# Fitting a minibinder to a helical DUF5082 surface

Our surface lies along the helices of a DUF5082 domain-containing protein from Bacillaceae. It is a long strip of aliphatic and aromatic side chains, interspersed with charged ones, with a loop at one end. A 68-residue minibinder covers it with two helices and the loop that joins them.

Here is the target: MMSLSNTLYSLQNMISSQSNDIDEKIDRLRKAKNDISHEQNLLLQEIKRIKQPDLGNEWTGKRANDFDKEREEAYNVMQKIGETDYSDYQRLIENKINSLEIEQSFLNITKAIAYEAGQLVEKGEDAVDELANKINDIQRRLL

And here is the starting binder: DDDDEEEKEFIKTLKKLIKHPINVLIILIKALEENFDDNDDDFGEEELKKLKKQIKKLGKKLKKIAKS

The two are predicted to dock like this:
């Protein structure tokens, strides 16, 4: 009974440690996603300045055409980064957050089993077989 | 004179804009470093390489425009 009780205590600490690690990862990833969204908004607003001013009729010829072409290329590169690439990075981060939230949900089930096992420790020798079975279940779920 | 001023302002704008991809790269690197010790697939490694490549391309375009 003391060996099973010590094992359960160790597993409960492992569950708590993993739960805290998951929460911290989710918090950091949410901050990263929000920061990228902020940079996205700034970038997409600021690239509008690349296309100004209109060269009009006063600046024409080969040099003007080459400059206008370079402006358009720079705008297209930055727009792709801001619209497509930043959105893709946010989506990938959100996918990881969703995966971690699912992991936390499964860990919550394991927490409930560990709580039930704790009640079996209170029952003593009459519950040794049931306690051992729940400890095995907890170990299988954590590995 | 006015043509030179337009090109100088364009280059100044590009230099300011390049900081945004650099800031996003820093954010992504930090996120990957803080989550690497899981047995997950390499999160965002290909996207990180793509972003680094785009920053290099923008830097090359900025240098090319400055020489014009």
């Amino acid at each position: 009974m003391m060996s099973l009780s010590n094992t359960l205590y160790s597993l409960q600490n492992m569950i708590s440690s993993q739960s805290n690690d998951i929460d911290e990862k989710i918090d950091r990833l949410r901050k990263a996603k929000n920061d990228i969204s902020h940079e996205q908004n700034l970038l997409l607003q600021e690239i509008k300045r690349i296309k100004q001013p209109d060269l009009g009729n006063e600046w024409t010829g080969k040099r003007a055409n080459d400059f206008d072409k370079e402006r358009e290329e720079a705008y297209n590169v930055m727009q792709k980064i801001g619209e497509t690439d930043y959105s893709d990075y946010q989506r990938l981060i959100e996918n990881k957050i969703n995966s971690l939230e699912i992991e936390q949900s499964f860990l919550n089930i394991t927490k409930a089993i560990a709580y039930e096992a704790g009640q079996l420790v209170e029952k003593g020798e009459d519950a040794v077989d049931e306690l051992a079975n729940k400890i095995n279940d907890i170990q299988r779920r954590l590995l | 004179d006015d043509d030179d001023e337009e090109e100088k302002e364009f280059i100044k704008t590009l230099k300011k804009l390049i900081k945004h991809p650099i800031n996003v790269l820093i954010i992504l690197i930090k996120a990957l470093e803080e989550n690497f010790d899981d047995n997950d697939d390499d999160f965002g490694e290909e996207e990180l390489k793509k972003l680094k490549k785009q920053i290099k391309k923008l830097g090359k375009k900025l240098k090319k425009i400055a020489k014009s």

Every structure and binding outcome we discuss is computed rather than measured. Each design makes substitutions in the template, meaning the best binder so far, and we carry them forward only when that design becomes the new template.

## The first helix and the middle of the strip

We begin with F10Q+A31H, which is expected to hurt badly. In the template, binder F10 nestles among target I50, F67, R71 and A74, while binder A31 just grazes target L29 and A32. The new design has no reliable placement on the target. Putting a polar amide where a ring fills a largely hydrophobic site is a plausible cause, but we cannot separate it from the histidine.

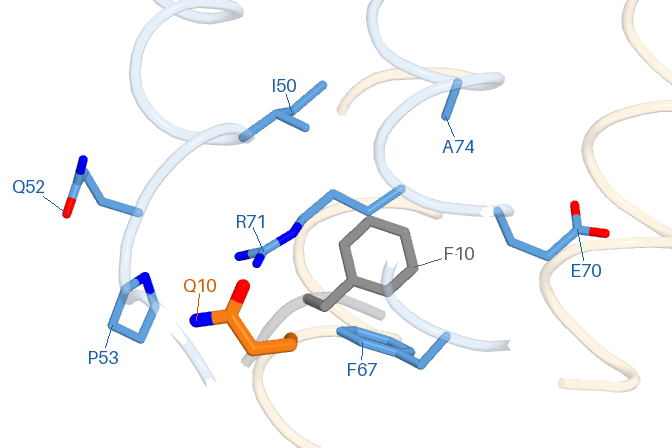
F10Q beside target I50, F67, R71 and A74, with the old side chain gray, the new one orange and target residues blue. Here and below, any dashes link polar atoms that lie close in one sampled model; a bond that most other predictions lack is treated as absent in the text.

Next comes L17V+H20R, a pair expected to help. Binder H20 hydrogen-bonds to target E39 and E46. Arginine turns these into salt bridges, while keeping the packing on target L42 and L43 and the backbone hydrogen bond to Y86. The smaller binder V17 lets go of target I50 but holds E46, I47 and M78. A positive charge between acidic side chains is the likelier benefit, though neither substitution is tested alone. This becomes our template.

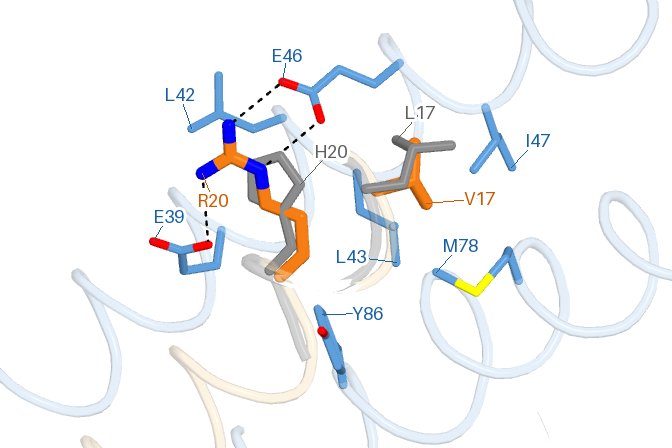
L17V+H20R among target E39, L42, L43, E46, I47, M78 and Y86.

With K16A+A31M, we expect essentially no change. Binder position 16 has no lasting contact either way. Binder M31 reaches target L29, A32 and I93, yet that extra packing brings no predicted gain, so the template stays.

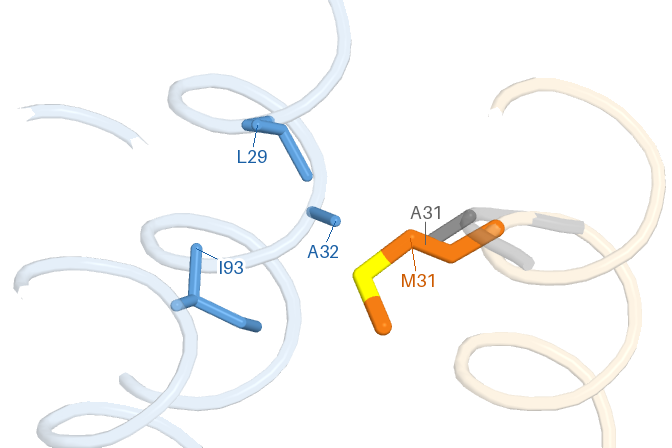
A31M with target L29, A32 and I93.

Now take V24F alone, which is expected to help. Binder V24 rests on target E39, Y86 and Y89. Phenylalanine keeps both tyrosines, leaves E39, and reaches target I36 and D85. Its broad ring probably fills this aromatic site more fully than valine can. F24 joins V17 and R20 in the template.

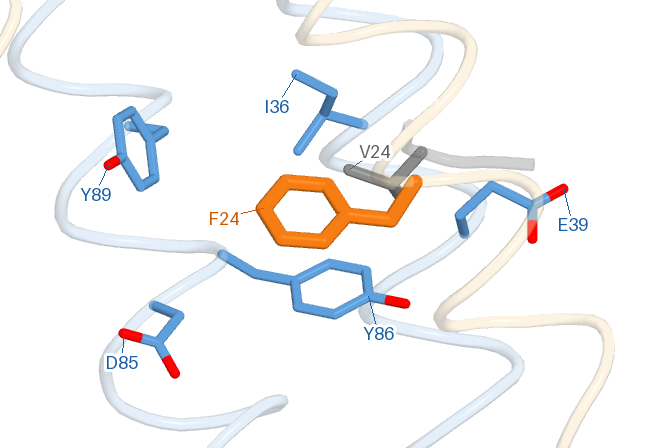
V24F among target I36, E39, D85, Y86 and Y89.

For E6R+L14I+I27V+L48M, the prediction is that binding is hurt severely. The whole binder shifts. Its residue 6 moves from target P53 to W59, and its residue 14 from target M78 to I50. Binder V27 loses the hold that isoleucine has on target A32, D35 and I36, and binder M48 lacks the backbone hydrogen bond to target Y89. With so much moving, no single substitution can take the blame.

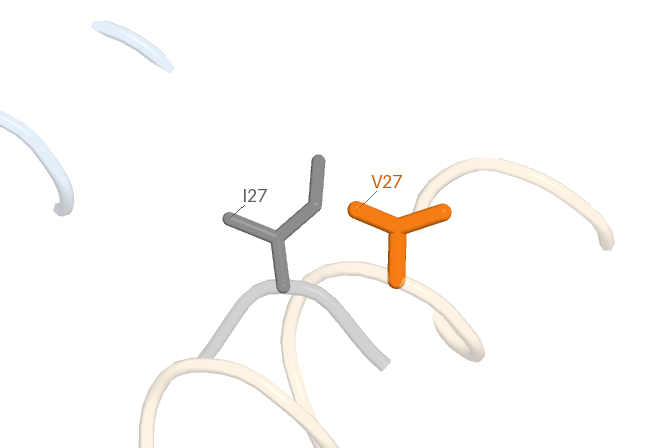
I27V, with the old binder superimposed on the new pose and no target residue near enough to draw.

What about V17G+F24L? It is expected to hurt a great deal, and no dependable bound arrangement emerges. Glycine removes the side chain lying against target E46 and M78, and it generally destabilizes helices. Leucine replaces the ring beside target Y86 and Y89. Either loss could matter.

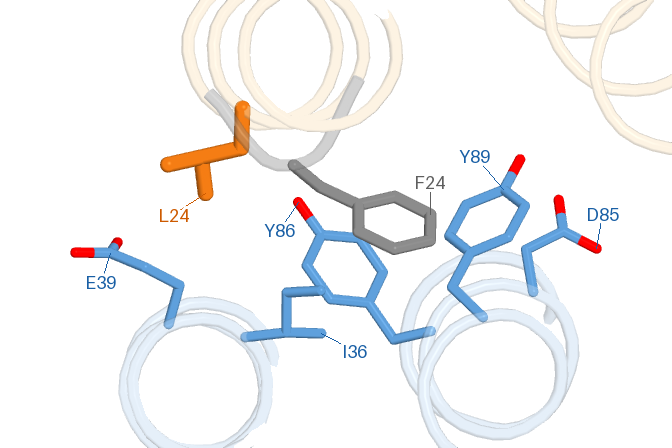
F24L with target I36, E39, D85, Y86 and Y89.

## The two ends of the first helix

D3N+A31F is expected to hurt substantially. Binder N3 still leans on target W59 but loses the aspartate's hydrogen bond to it. Binder F31 gains packing on target R28, L29 and A32, while binder L14 and V17 both leave target M78. Since flexible methionine is tolerated at position 31, perhaps a rigid ring there disturbs the fit further along, although N3 may contribute.

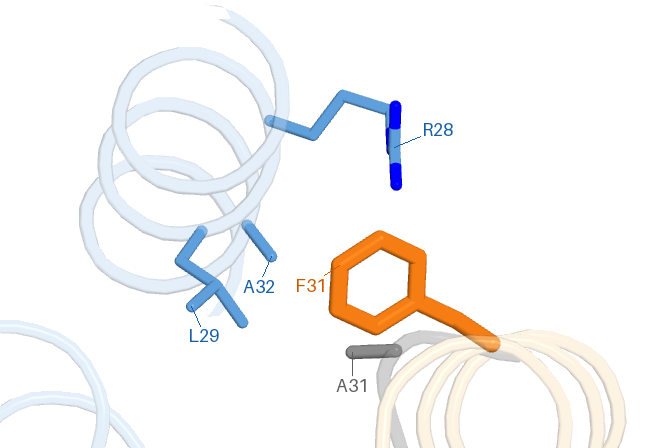
A31F beside target R28, L29 and A32.

On its own, N35L is expected to hurt sharply. Binder N35 lies against target K25, R28 and L29 and hydrogen-bonds to R28. Leucine keeps target L29 and finds I93, but gives up the rest. The inference is that this basic patch suits a hydrogen-bonding amide better than a hydrocarbon of similar size.

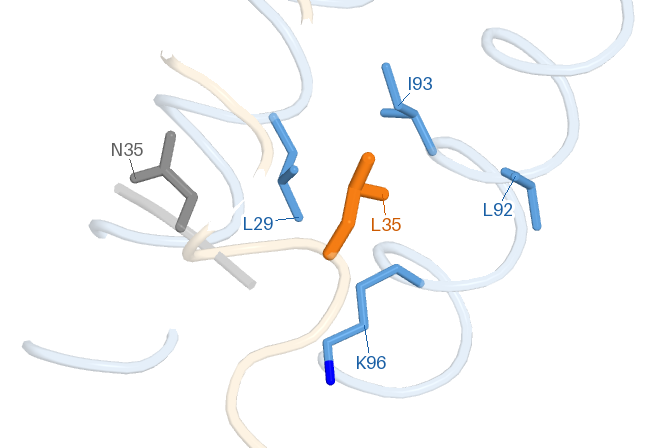
N35L near target L29, L92, I93 and K96, with the old binder superimposed on the new pose.

We turn to E34Q+L48K, also expected to hurt greatly. Neutralizing binder E34 removes its salt bridge with target R28, and the glutamine makes a backbone hydrogen bond instead. On the second helix, binder residue 48 loses its backbone hydrogen bond to target Y89 and now only brushes it. Both are plausible costs, and binder F24 also slips off target D85.

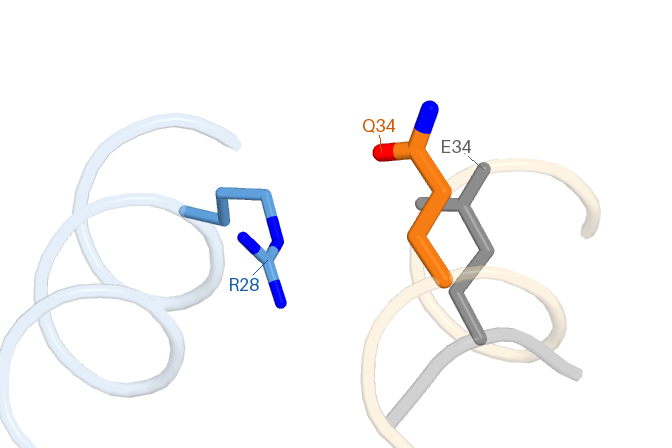
E34Q with target R28.

E6W+L51N is expected to hurt heavily. In the template, binder E6 touches target P53, and binder L51 sits on target I81 and D85. The new complex is too uncertain for us to read its contacts. Tryptophan may crowd the target's loop, or asparagine may weaken the hydrophobic face of the binder's second helix.

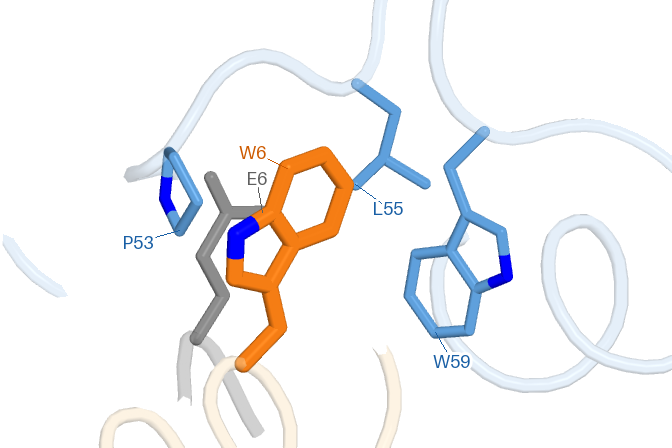
E6W beside target P53, L55 and W59.

Consider D3L+E6I+L14F+K50Q. Together, these are expected to help. Binder L3 trades a hydrogen bond to target W59 for wider packing across W59, R63 and A64. Where binder E6 meets only target P53, isoleucine adds L55, W59 and F67. Binder F14 keeps target M78 and adds A74, while binder position 50 stays out of contact. Better coverage of nonpolar surface is the natural reading, though the credit belongs to the group. All four enter the template.

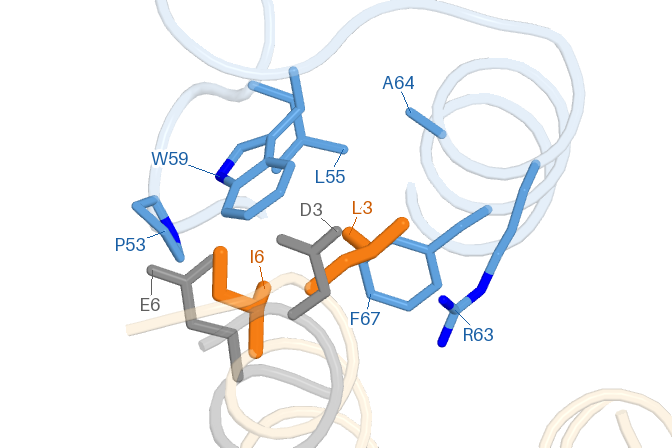
D3L+E6I among target P53, L55, W59, R63, A64 and F67.

## The central site and its flanks

The combination N23F+L32F+F36I+K61R is expected to hurt considerably. The binder's new phenylalanines lose even the faint contacts their predecessors make with target E39 and L92. In the binder's loop, I36 gives up the packing of F36 on target L92 and K96. Binder R61 preserves lysine's salt bridges to target E70 and E73, so suspicion falls more on the other three substitutions.

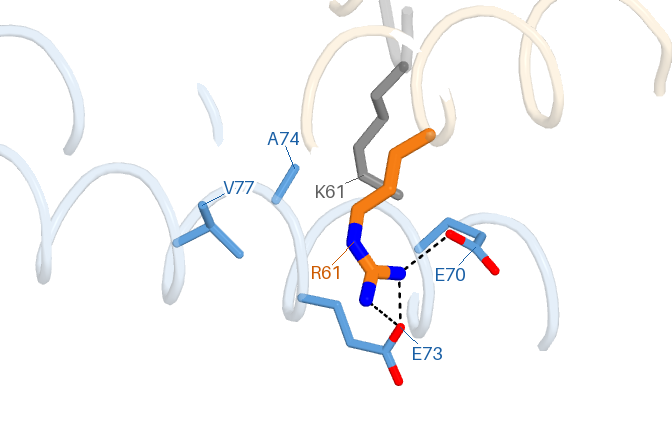
K61R with target E70, E73, A74 and V77.

Now R20K, by itself, is expected to hurt dramatically. The charge is the same, yet lysine loses the salt bridges to target E39 and E46, the packing on L42 and L43, and the backbone hydrogen bond to Y86, which it merely skims. Recall that histidine here makes hydrogen bonds to those glutamates. Charge alone seems insufficient: this site probably favors a group that can donate hydrogen bonds in several directions from a broad, flat face, as arginine does.

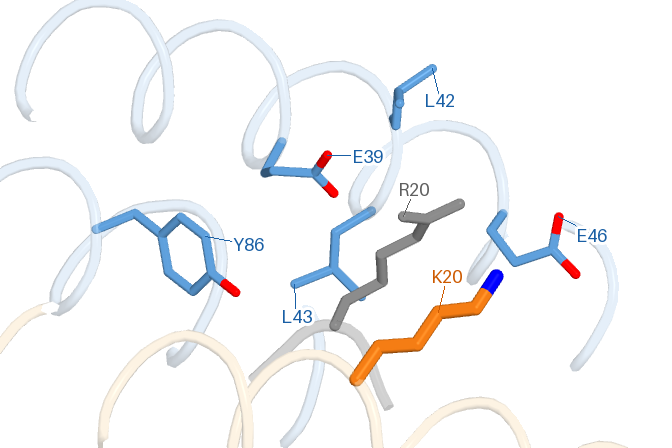
R20K among target E39, L42, L43, E46 and Y86.

P21I is expected to make little difference. Binder P21 contacts target L43, and isoleucine adds I81, while binder F24 loses target D85. Gains and losses may cancel, and we keep the proline.

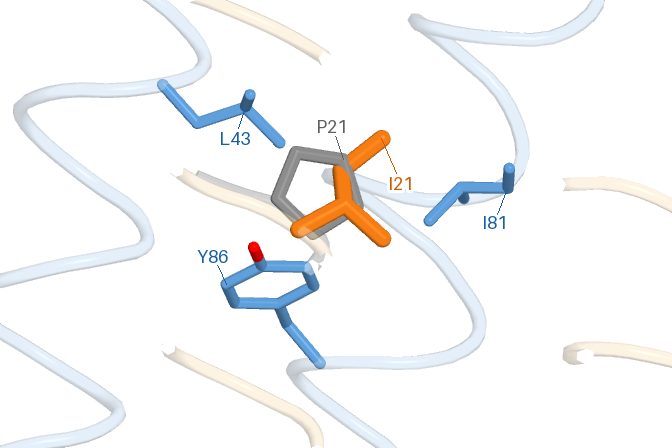
P21I beside target L43, I81 and Y86.

When we combine F10W+F24W+N35D+F36L, the result is expected to hurt markedly. Both tryptophans find room: binder W10 adds a hydrogen bond to the backbone of target I50, and binder W24 reaches target I81 and G82 while leaving D85. But binder D35 loses the hydrogen bond to target R28, and binder L36 comes away from target L92 and K96. Backbone hydrogen bonds to target Y86 and Y89 also disappear. Those losses may outweigh the new contacts, so we cannot judge the tryptophans themselves.

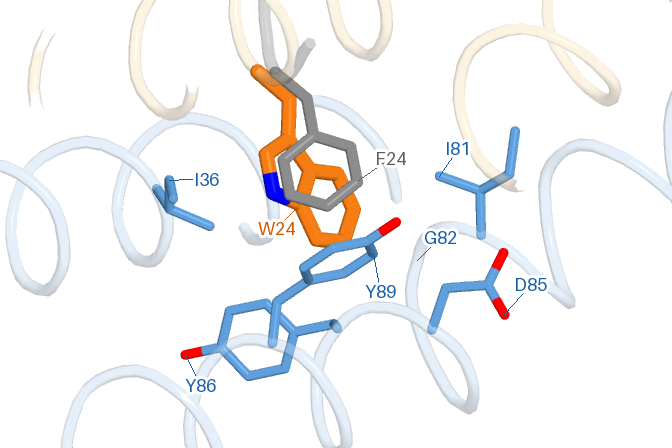
F24W among target I36, I81, G82, D85, Y86 and Y89.

Predicted binding holds about level with E7Q+K64S. Binder Q7 replaces a salt bridge to target R63 with a hydrogen bond and stays against F67. Binder S64 gives up lysine's salt bridge to target E70. These outlying charge pairs appear dispensable, perhaps because water competes for them. The template is unchanged.

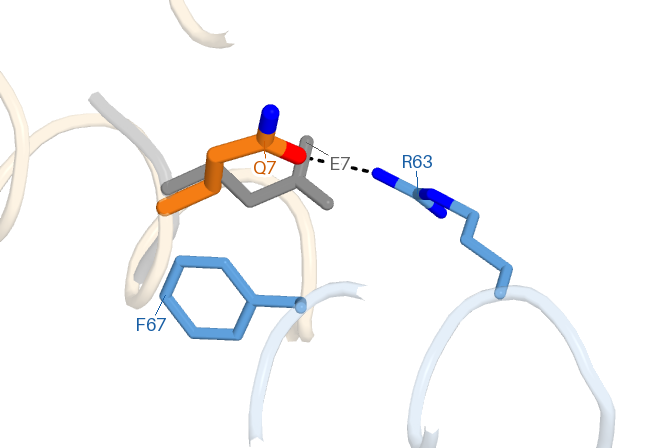
E7Q with target R63 and F67.

P21S+F36L+E47Q+I65T is expected to hurt by a wide margin. Binder S21 exchanges packing on target L43 for a backbone hydrogen bond to Y86. Meanwhile its neighbor R20 loses its own bond to target Y86 and its salt bridge to E46. Binder L36 keeps target K96 but not L92, binder T65 loosens from target E70, and binder residue 47 stays marginal. Given what R20K shows, disturbing the arginine is one credible explanation.

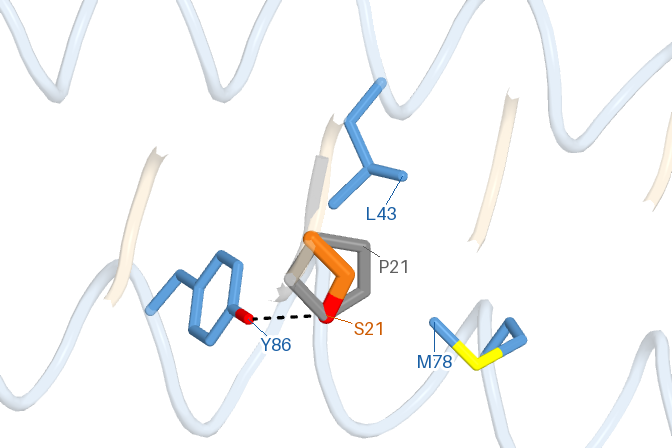
P21S beside target L43, M78 and Y86.

With P21K+L28I+F36A+Q54I, we expect binding to be badly hurt. Binder residue 21 moves from target L43 to I81, binder I28 adds target I36, and binder I54 settles on target V77. However, binder A36 no longer reaches target L92 or K96. Nearby, binder N35 loses target R28, and binder D40 loses its salt bridge to target K96. The F36 ring may brace this whole corner, though no design changes it alone.

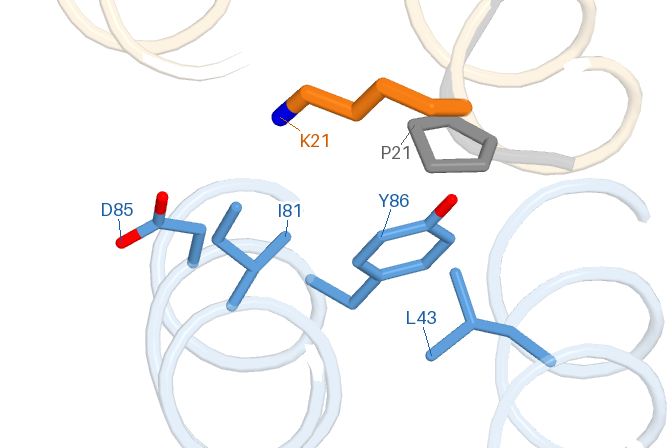
P21K with target L43, I81, D85 and Y86.

## The interface as a whole

The best design carries D3L+E6I+L14F+L17V+H20R+V24F+K50Q. It is predicted to bind far better than the starting binder, and its interface is modelled with confidence.

Its sequence is: DDLDEIEKEFIKTFKKVIKRPINFLIILIKALEENFDDNDDDFGEEELKQLKKQIKKLGKKLKKIAKS

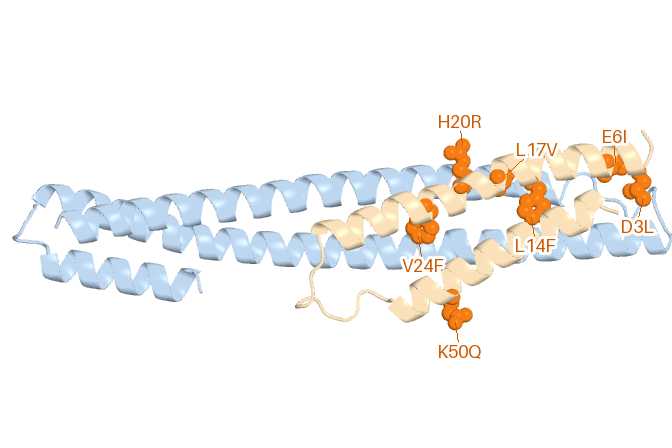
The whole final complex, with the target pale blue, the binder pale orange and side chains that differ from the start as orange spheres.

So what does this target want? The clearest preferences come from single substitutions. The predictions favor arginine at binder position 20, spanning target E39 and E46; phenylalanine at 24, against target Y86 and Y89; and asparagine at 35, hydrogen-bonded to target R28.

Less directly, the combined substitutions favor aliphatic side chains at binder positions 3 and 6 around target W59, and phenylalanine at 14 over target M78. They also support keeping the binder's aromatic F10 and F36, its aliphatic I27, L48 and L51, and its acidic E34. There is some latitude at binder positions 7, 16, 21 and 64.

The predictions argue against lysine at binder position 20 and leucine at 35, and more tentatively against glycine at 17, a polar side chain at 10 or 51, and a ring at 31. Above all, they favor adding hydrophobic contact where it leaves the hydrogen bonds and salt bridges around binder R20 and N35 intact.